Researcher: What is the starting design, and how does it sit? The target is a bacterial Peptidase M15A C-terminal domain-containing protein, and the binder is a 66-residue minibinder.

Target sequence: MTKNYFSQSEESCRCCGCGGLVPDFREKLNKAREKAGIPFVLTSAFRCEKYNREVGGSETSSHLAGLAVDIKCTDGWSRFKILSALLEVGFCRIGIGKTFIHVDDDLTKPQGVVWDYYRKQ

Starting binder: MKEIPFDLEEFVELWKKAYELFLKLRKNGNGKFKTNGSNGDLTLSFLLDFILDILYKRKKEREKKE

Predicted structure:
């Protein structure tokens, strides 16, 4: 049985403290955290509409639905452990940033994809 | 500008090969590929960038054929 590694405040919108992660998404994220064996420091989780606009998020952002997180990632070992764990538990939408990894379980979007935020526009 | 997605299975294939190579280079320790202290992190970051560059080039080649 996978324990919960994330507090309510970690899952909630940083500007207003509202919202949280969809339970099934949280469960899968906790499994990945346990497999990775290192802390997942969330730089973003649920985002309310106001905050999403302020940070330049898409109007269709999965963060608005509580189906996405951005995990802090600033070194190669952490990146390997986090990516490997996310892949192992079956996430199939992964975005790779310079300082973070985005993962979501948004079934309204294309599945089986990886993208980056920094190499090509 | 929207993200340009790559195929996840293609990424996973390259990712696994690159990591296996990294572990072999670290473990052999012959000095030619050895990193100084924490520089293994920089090597892993370089390998990820290399994989993304490969995927980007493959995607562009497929688009030229169309």

Modeller: All structures here, and all verdicts on whether a swap helps, harms or leaves binding alone, are computed rather than measured. The binder's opening loop lies along target V113 to W115, with backbone hydrogen bonds from binder F6 to target V114 and binder L8 to target G112. Its first helix covers a hydrophobic target surface including W77, F80, L83 and L87. Its second runs from target G76 past R79 and I96 to R119.

Researcher: What happens in the first trial, R26L+L48N?

Modeller: Binder R26 only grazes target W77, while binder L48, in the second helix, rests against target R79 and I96. The pair is predicted to bind worse, so the start remains the running best. No reliable placement emerges, leaving no new contacts to inspect. A polar amide may suit the leucine's site poorly, but the swaps cannot be separated.

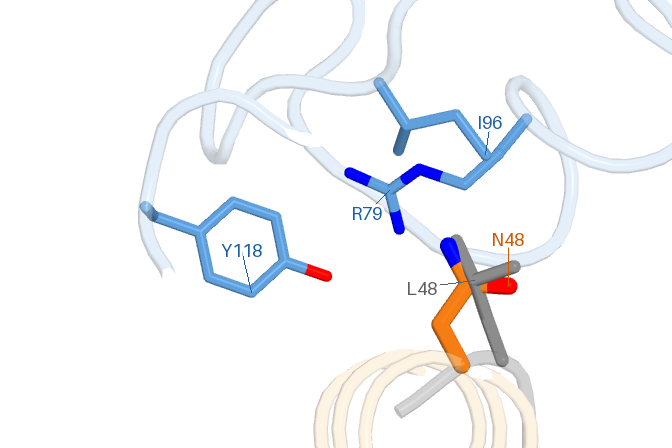
Binder L48N near target R79, I96 and Y118, with the old side chain gray, the new one orange and target residues blue. The close-ups each come from a single predicted structure, whose polar contacts are dashed; a bond that most other predictions lack is treated as absent in the text.

Researcher: And F6V+L8I?

Modeller: Binder F6, in the loop, touches target V114. Binder L8, in the first helix, meets target L87, C92, G112 and V113. The modelled interface improves, and both swaps are carried forward. The backbone hydrogen bonds survive, and I8 also reaches target V114. Side chains branched near the backbone may fit this strand more snugly, though either swap could be responsible.

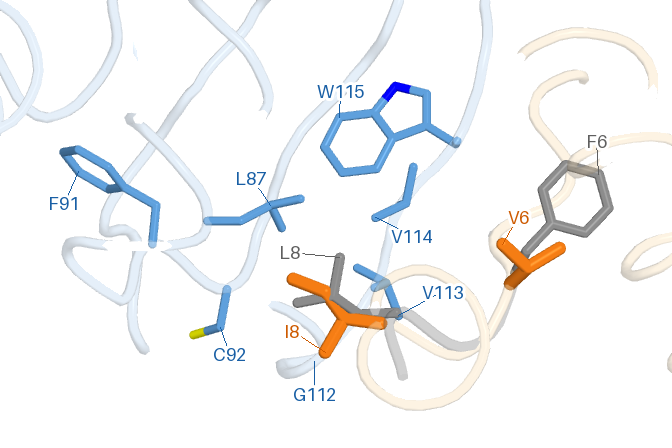
Binder F6V+L8I with target L87, C92 and G112 to W115.

Researcher: How does E3Y+V6I compare?

Modeller: Both are in the binder's loop, E3 against target W115 and Y117, and V6 against target V114. The score is about level, and the running best stands. Y3 keeps the same partners, while I6 retains the backbone bond but loses its packing. Binder W15 gains target L87, and binder L52 loses target D116. The extra bulk seems to bring no net benefit.

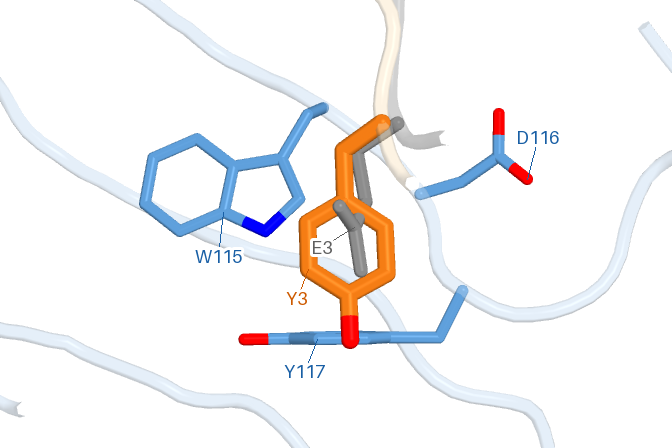
Binder E3Y beside target W115, D116 and Y117.

Researcher: What about F11Y+D49E?

Modeller: Binder F11, in the first helix, nestles among target L87, I96 and V114. Binder D49, in the second, hydrogen-bonds to target Y118 and forms a salt bridge with R119. This design is far inferior by the score and is dropped. Its position on the target is uncertain. Burying a hydroxyl among hydrophobic groups could be costly, and the longer acid may also contribute.

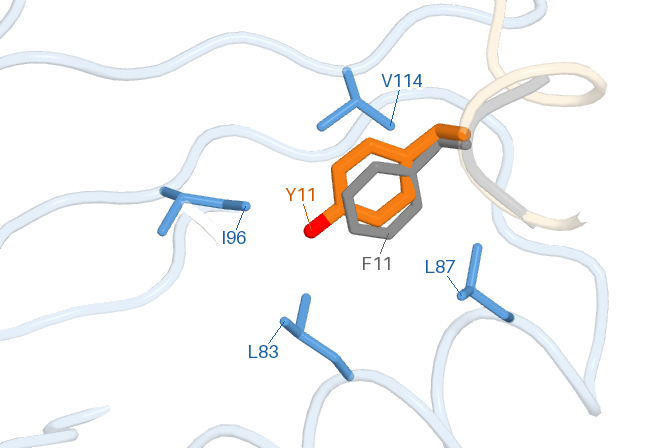
Binder F11Y among target L83, L87, I96 and V114.

Researcher: And the same acid swap in L44M+D49E?

Modeller: Binder L44, in the second helix, lies against target G76 and W77, and D49 again starts with target Y118 and R119. The modelled interface deteriorates, so neither swap stays. M44 trades target W77 for F80. E49 has only a backbone hydrogen bond to target R119, which binder Y56 now touches. Losing the W77 contact or the aspartate's polar links plausibly outweighs the gains.

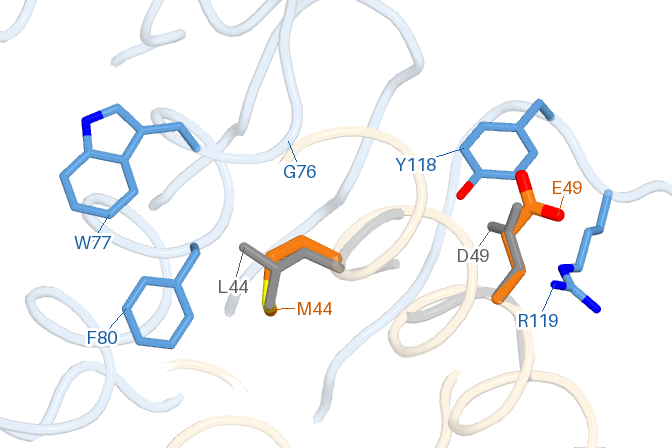
Binder L44M+D49E with target G76, W77, F80, Y118 and R119.

Researcher: What does L44H+L48Q do?

Modeller: These binder leucines cover target G76 and W77, and R79 and I96, respectively. Predicted binding is worse, and the leucines remain. H44 merely brushes G76, while Q48 keeps its neighbours and adds a hydrogen bond to target Y118. Binder F11 gains target L83, but binder D41 loses its bond to the target's W77 backbone. The new contacts apparently cannot repay the disruption around W77.

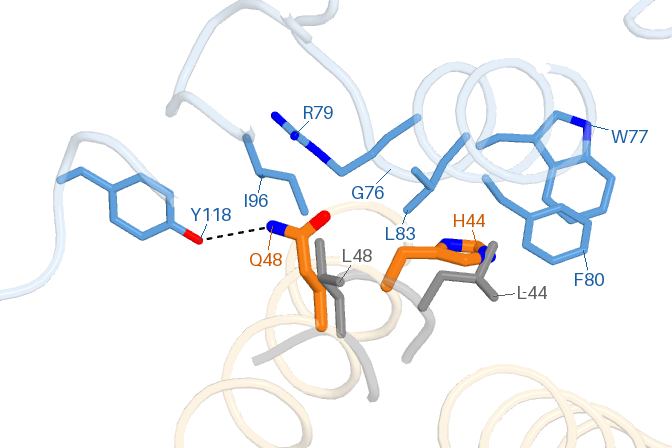
Binder L44H+L48Q with target G76, W77, R79, I96 and Y118.

Researcher: How about L48D+D49L?

Modeller: This reverses two binder neighbours, the leucine facing target R79 and I96 and the aspartate facing Y118 and R119. The result is inferior by the score and is set aside. No dependable arrangement is predicted. It probably puts charge beside hydrophobic I96 while depriving R119 of an acidic partner.

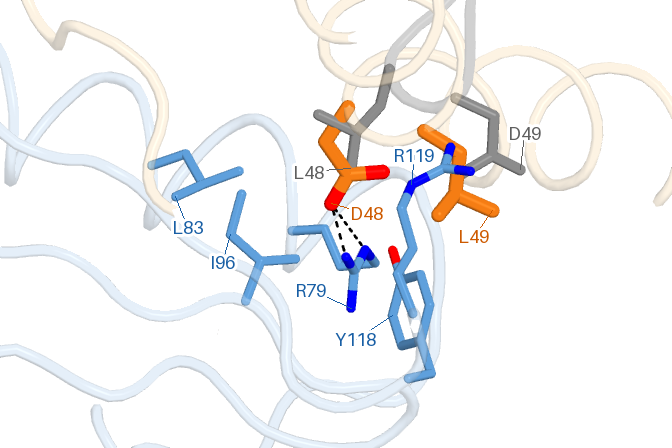
Binder L48D+D49L near target R79, I96, Y118 and R119.

Researcher: What comes of W15V+T35Y?

Modeller: Binder W15, in the first helix, contacts target F80 and L83 and hydrogen-bonds to S84. Binder T35, in the connecting loop, touches target W77 and makes a backbone hydrogen bond to it. The modelled interface deteriorates, leaving the running best unchanged. V15 retains only F80, and Y35 has no lasting contact. Binder L48 and L52 also lose target R79 and D116, respectively. Valine may be too small, or the loop's hold on W77 may matter.

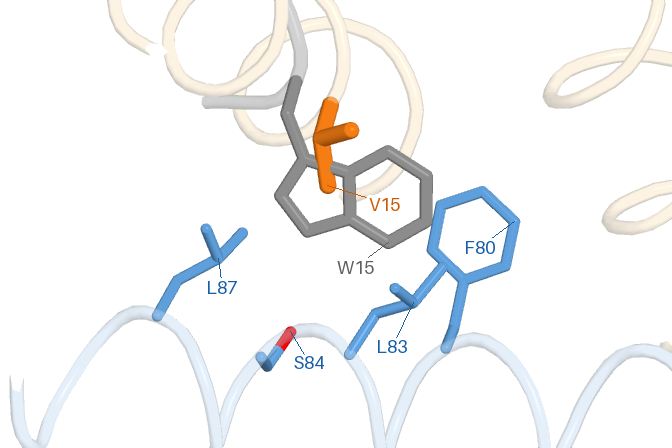
Binder W15V facing target F80, L83, S84 and L87.

Researcher: And W15I+K60Q?

Modeller: Binder W15 starts with the same partners, and K60, late in the second helix, skims target Q121. Predicted binding is essentially unchanged, so neither swap is adopted. I15 touches only target F80, Q60 has no settled partner, and binder L52 again loses target D116. This suggests that tryptophan's ring and hydrogen bond are dispensable.

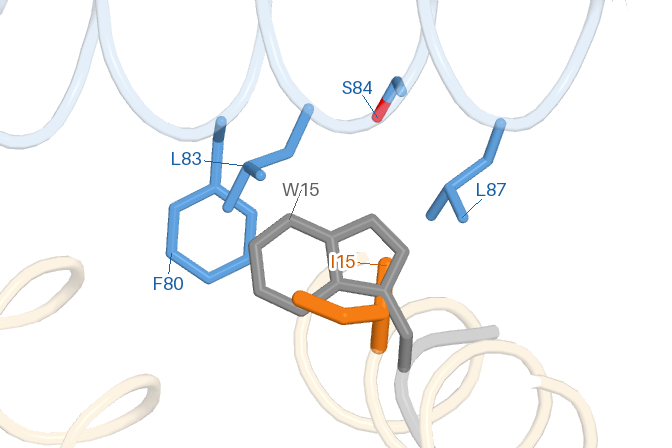
Binder W15I facing target F80, L83, S84 and L87.

Researcher: What about M1N+S45D?

Modeller: Binder M1 has no persistent contact, and S45, in the second helix, lightly touches target G76 and R79. The pair is superior by the score and becomes the running best. D45 forms a salt bridge with R79, while N1 grazes target Q121. Binder W15 gains target L87, although binder D49 loses its bridge to target R119. The new charge pair is the likeliest explanation, but is not tested alone.

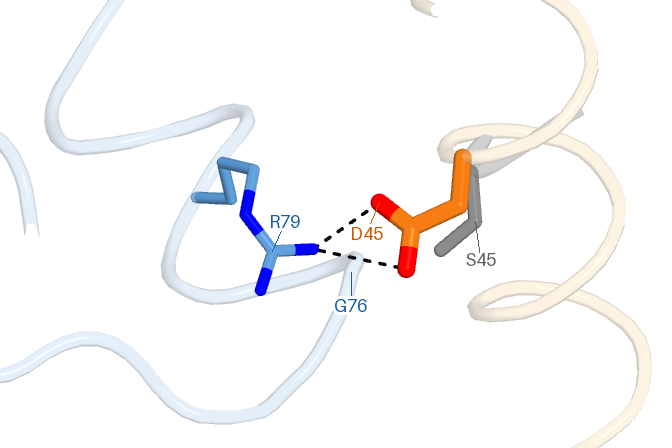
Binder S45D beside target G76 and R79.

Researcher: How does P5L+D41S fare?

Modeller: Binder P5, in the opening loop, touches target V113. Binder D41, early in the second helix, bonds to the target's W77 backbone but sits near another acid, target D75. The design is predicted to bind better, and both swaps are kept. L5 spans target P110, V113 and W115. S41 bonds to the target's G76 backbone and leans on W77. Binder G37 gains a backbone hydrogen bond to W77, binder N1 reaches target K120, and the D49 bridge returns, though binder W15 and L52 lose target L87 and R119, respectively. Broader hydrophobic coverage and relief of charge repulsion could both help.

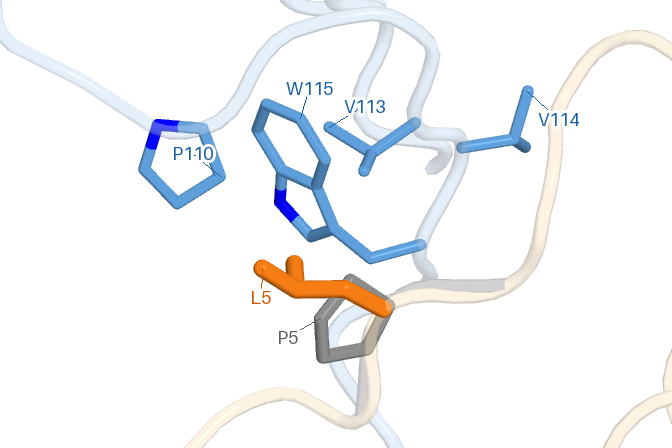
Binder P5L with target P110, V113, V114 and W115.

Researcher: And L48I+D49G?

Modeller: Binder L48 still meets target R79 and I96, and D49 holds target R119 through a salt bridge and a backbone hydrogen bond. This trial is inferior by the score and is discarded. I48 misses I96, and G49 hardly reaches R119. Leucine's shape may matter as well as its hydrophobicity, while glycine removes a charge and may loosen the helix.

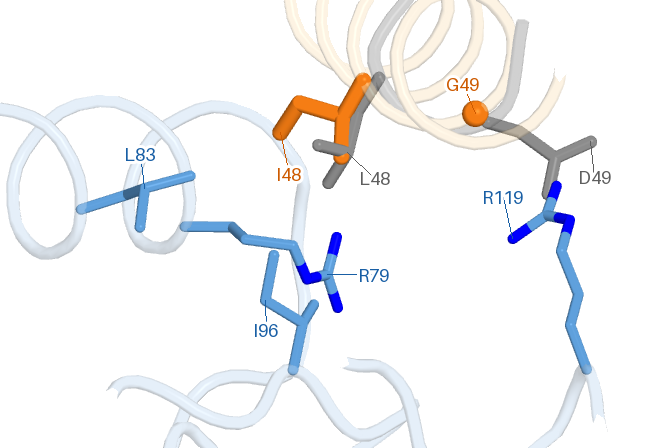
Binder L48I+D49G with target R79, L83, I96 and R119.

Researcher: What happens with W15L+K64A?

Modeller: Binder W15 engages target F80, L83 and S84, while K64, near the binder's end, has no regular partner. The modelled interface improves, making this the running best. L15 keeps only F80, A64 stays clear, and binder F11 gains contact with target I96. Leucine may let its neighbours settle, and it favors helices more than valine or isoleucine does. Alanine also favors helices, so the credit is uncertain.

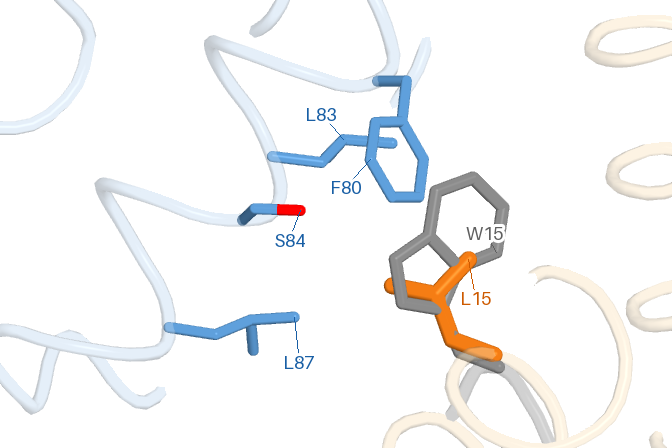
Binder W15L facing target F80, L83, S84 and L87.

Researcher: What about V12R+L42E?

Modeller: Binder V12, in the first helix, touches target L87, while L42, in the second, makes no consistent contact. The score is about the same, and neither swap is retained. R12 still meets L87, E42 stays off the target, and binder D49 gains a hydrogen bond to target Y118. Arginine's hydrocarbon stem may stand in for valine.

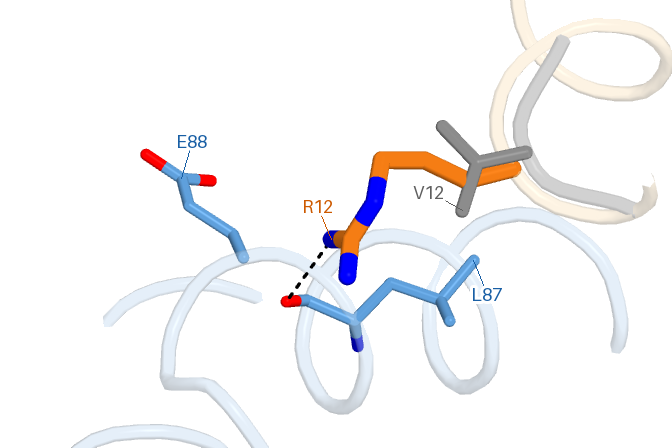
Binder V12R near target L87 and E88.

Researcher: And N28E+L55A?

Modeller: Neither binder N28, in the first helix, nor L55, in the second, maintains contact with the target. The pair is predicted to bind far worse and is rejected. The replacements make no lasting contacts either, so the interface offers no explanation. An effect on the binder's own fold is possible.

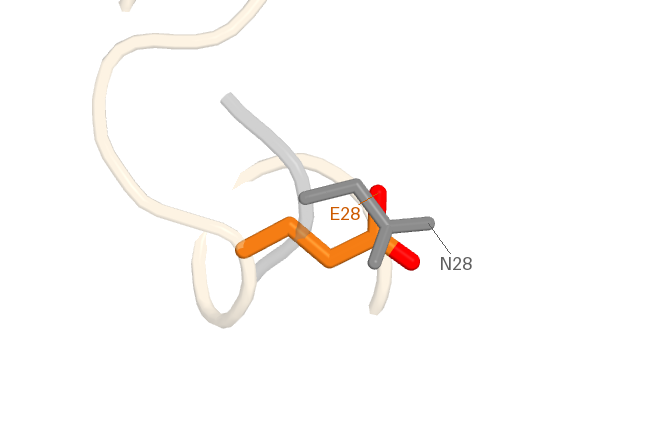
Binder N28E, with no target residue near enough to draw.

Researcher: What does G40T+L44V do?

Modeller: Early in the binder's second helix, G40 brushes target W77, and L44 now covers target G76, W77 and F80. The modelled interface deteriorates, so the running best holds. T40 still only brushes W77, and V44 keeps just G76. Binder S41 gains hydrogen bonds to target D75 and the W77 backbone but no longer nestles against W77. Binder G37 loses its W77 bond, and binder L48 loses target I96. Valine probably lacks the reach, though threonine could also disturb the nearby loop.

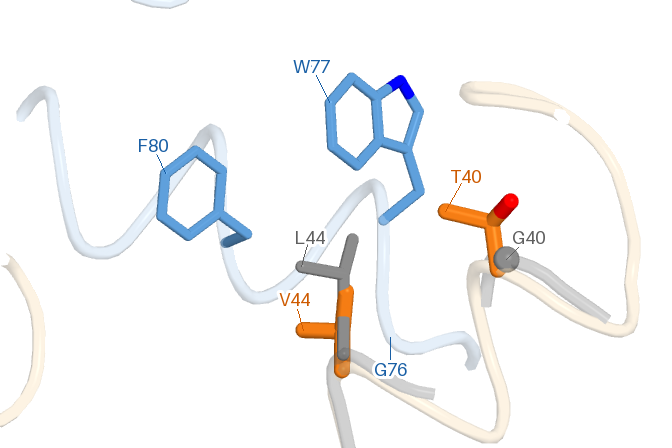
Binder G40T+L44V with target G76, W77 and F80.

Researcher: Which design is best overall?

Modeller: The one carrying M1N+P5L+F6V+L8I+W15L+D41S+S45D+K64A. It is far superior to the start by the score, and its interface is confidently predicted.

Final binder: NKEILVDIEEFVELLKKAYELFLKLRKNGNGKFKTNGSNGSLTLDFLLDFILDILYKRKKEREAKE

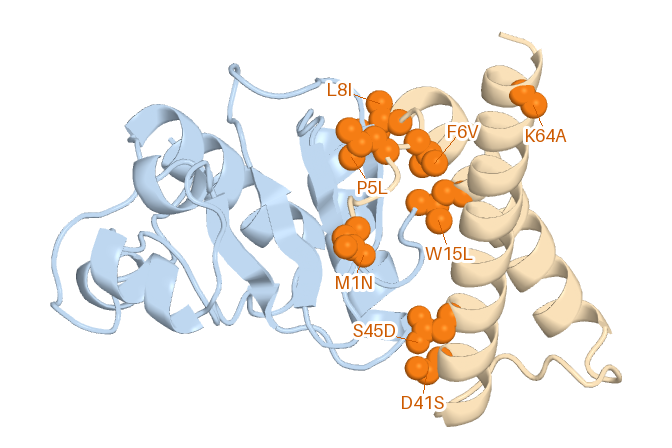
The whole final complex, with the target pale blue, the binder pale orange and side chains that differ from the start as orange spheres.

Researcher: So what does this target want from a binder?

Modeller: Since the swaps come in pairs, single-position preferences are inferences. The predictions favor backbone hydrogen bonds from binder positions 6 and 8 to target V114 and G112, supported by aliphatic side chains at 5, 6 and 8. They favor binder F11 against target L87, I96 and V114, and leucines at binder 15, 44 and 48 over target W77, F80 and I96. Around that core, they favor a small neutral residue at binder 41 near target D75, and aspartates at binder 45 and 49 facing target R79 and R119.

Binder positions 3 and 12 appear tolerant. Designs fare worse in the predictions when they include tyrosine at 11, polar or differently shaped replacements for L44 or L48, or a replacement for D49. Even residues away from the target deserve caution, as N28E+L55A suggests.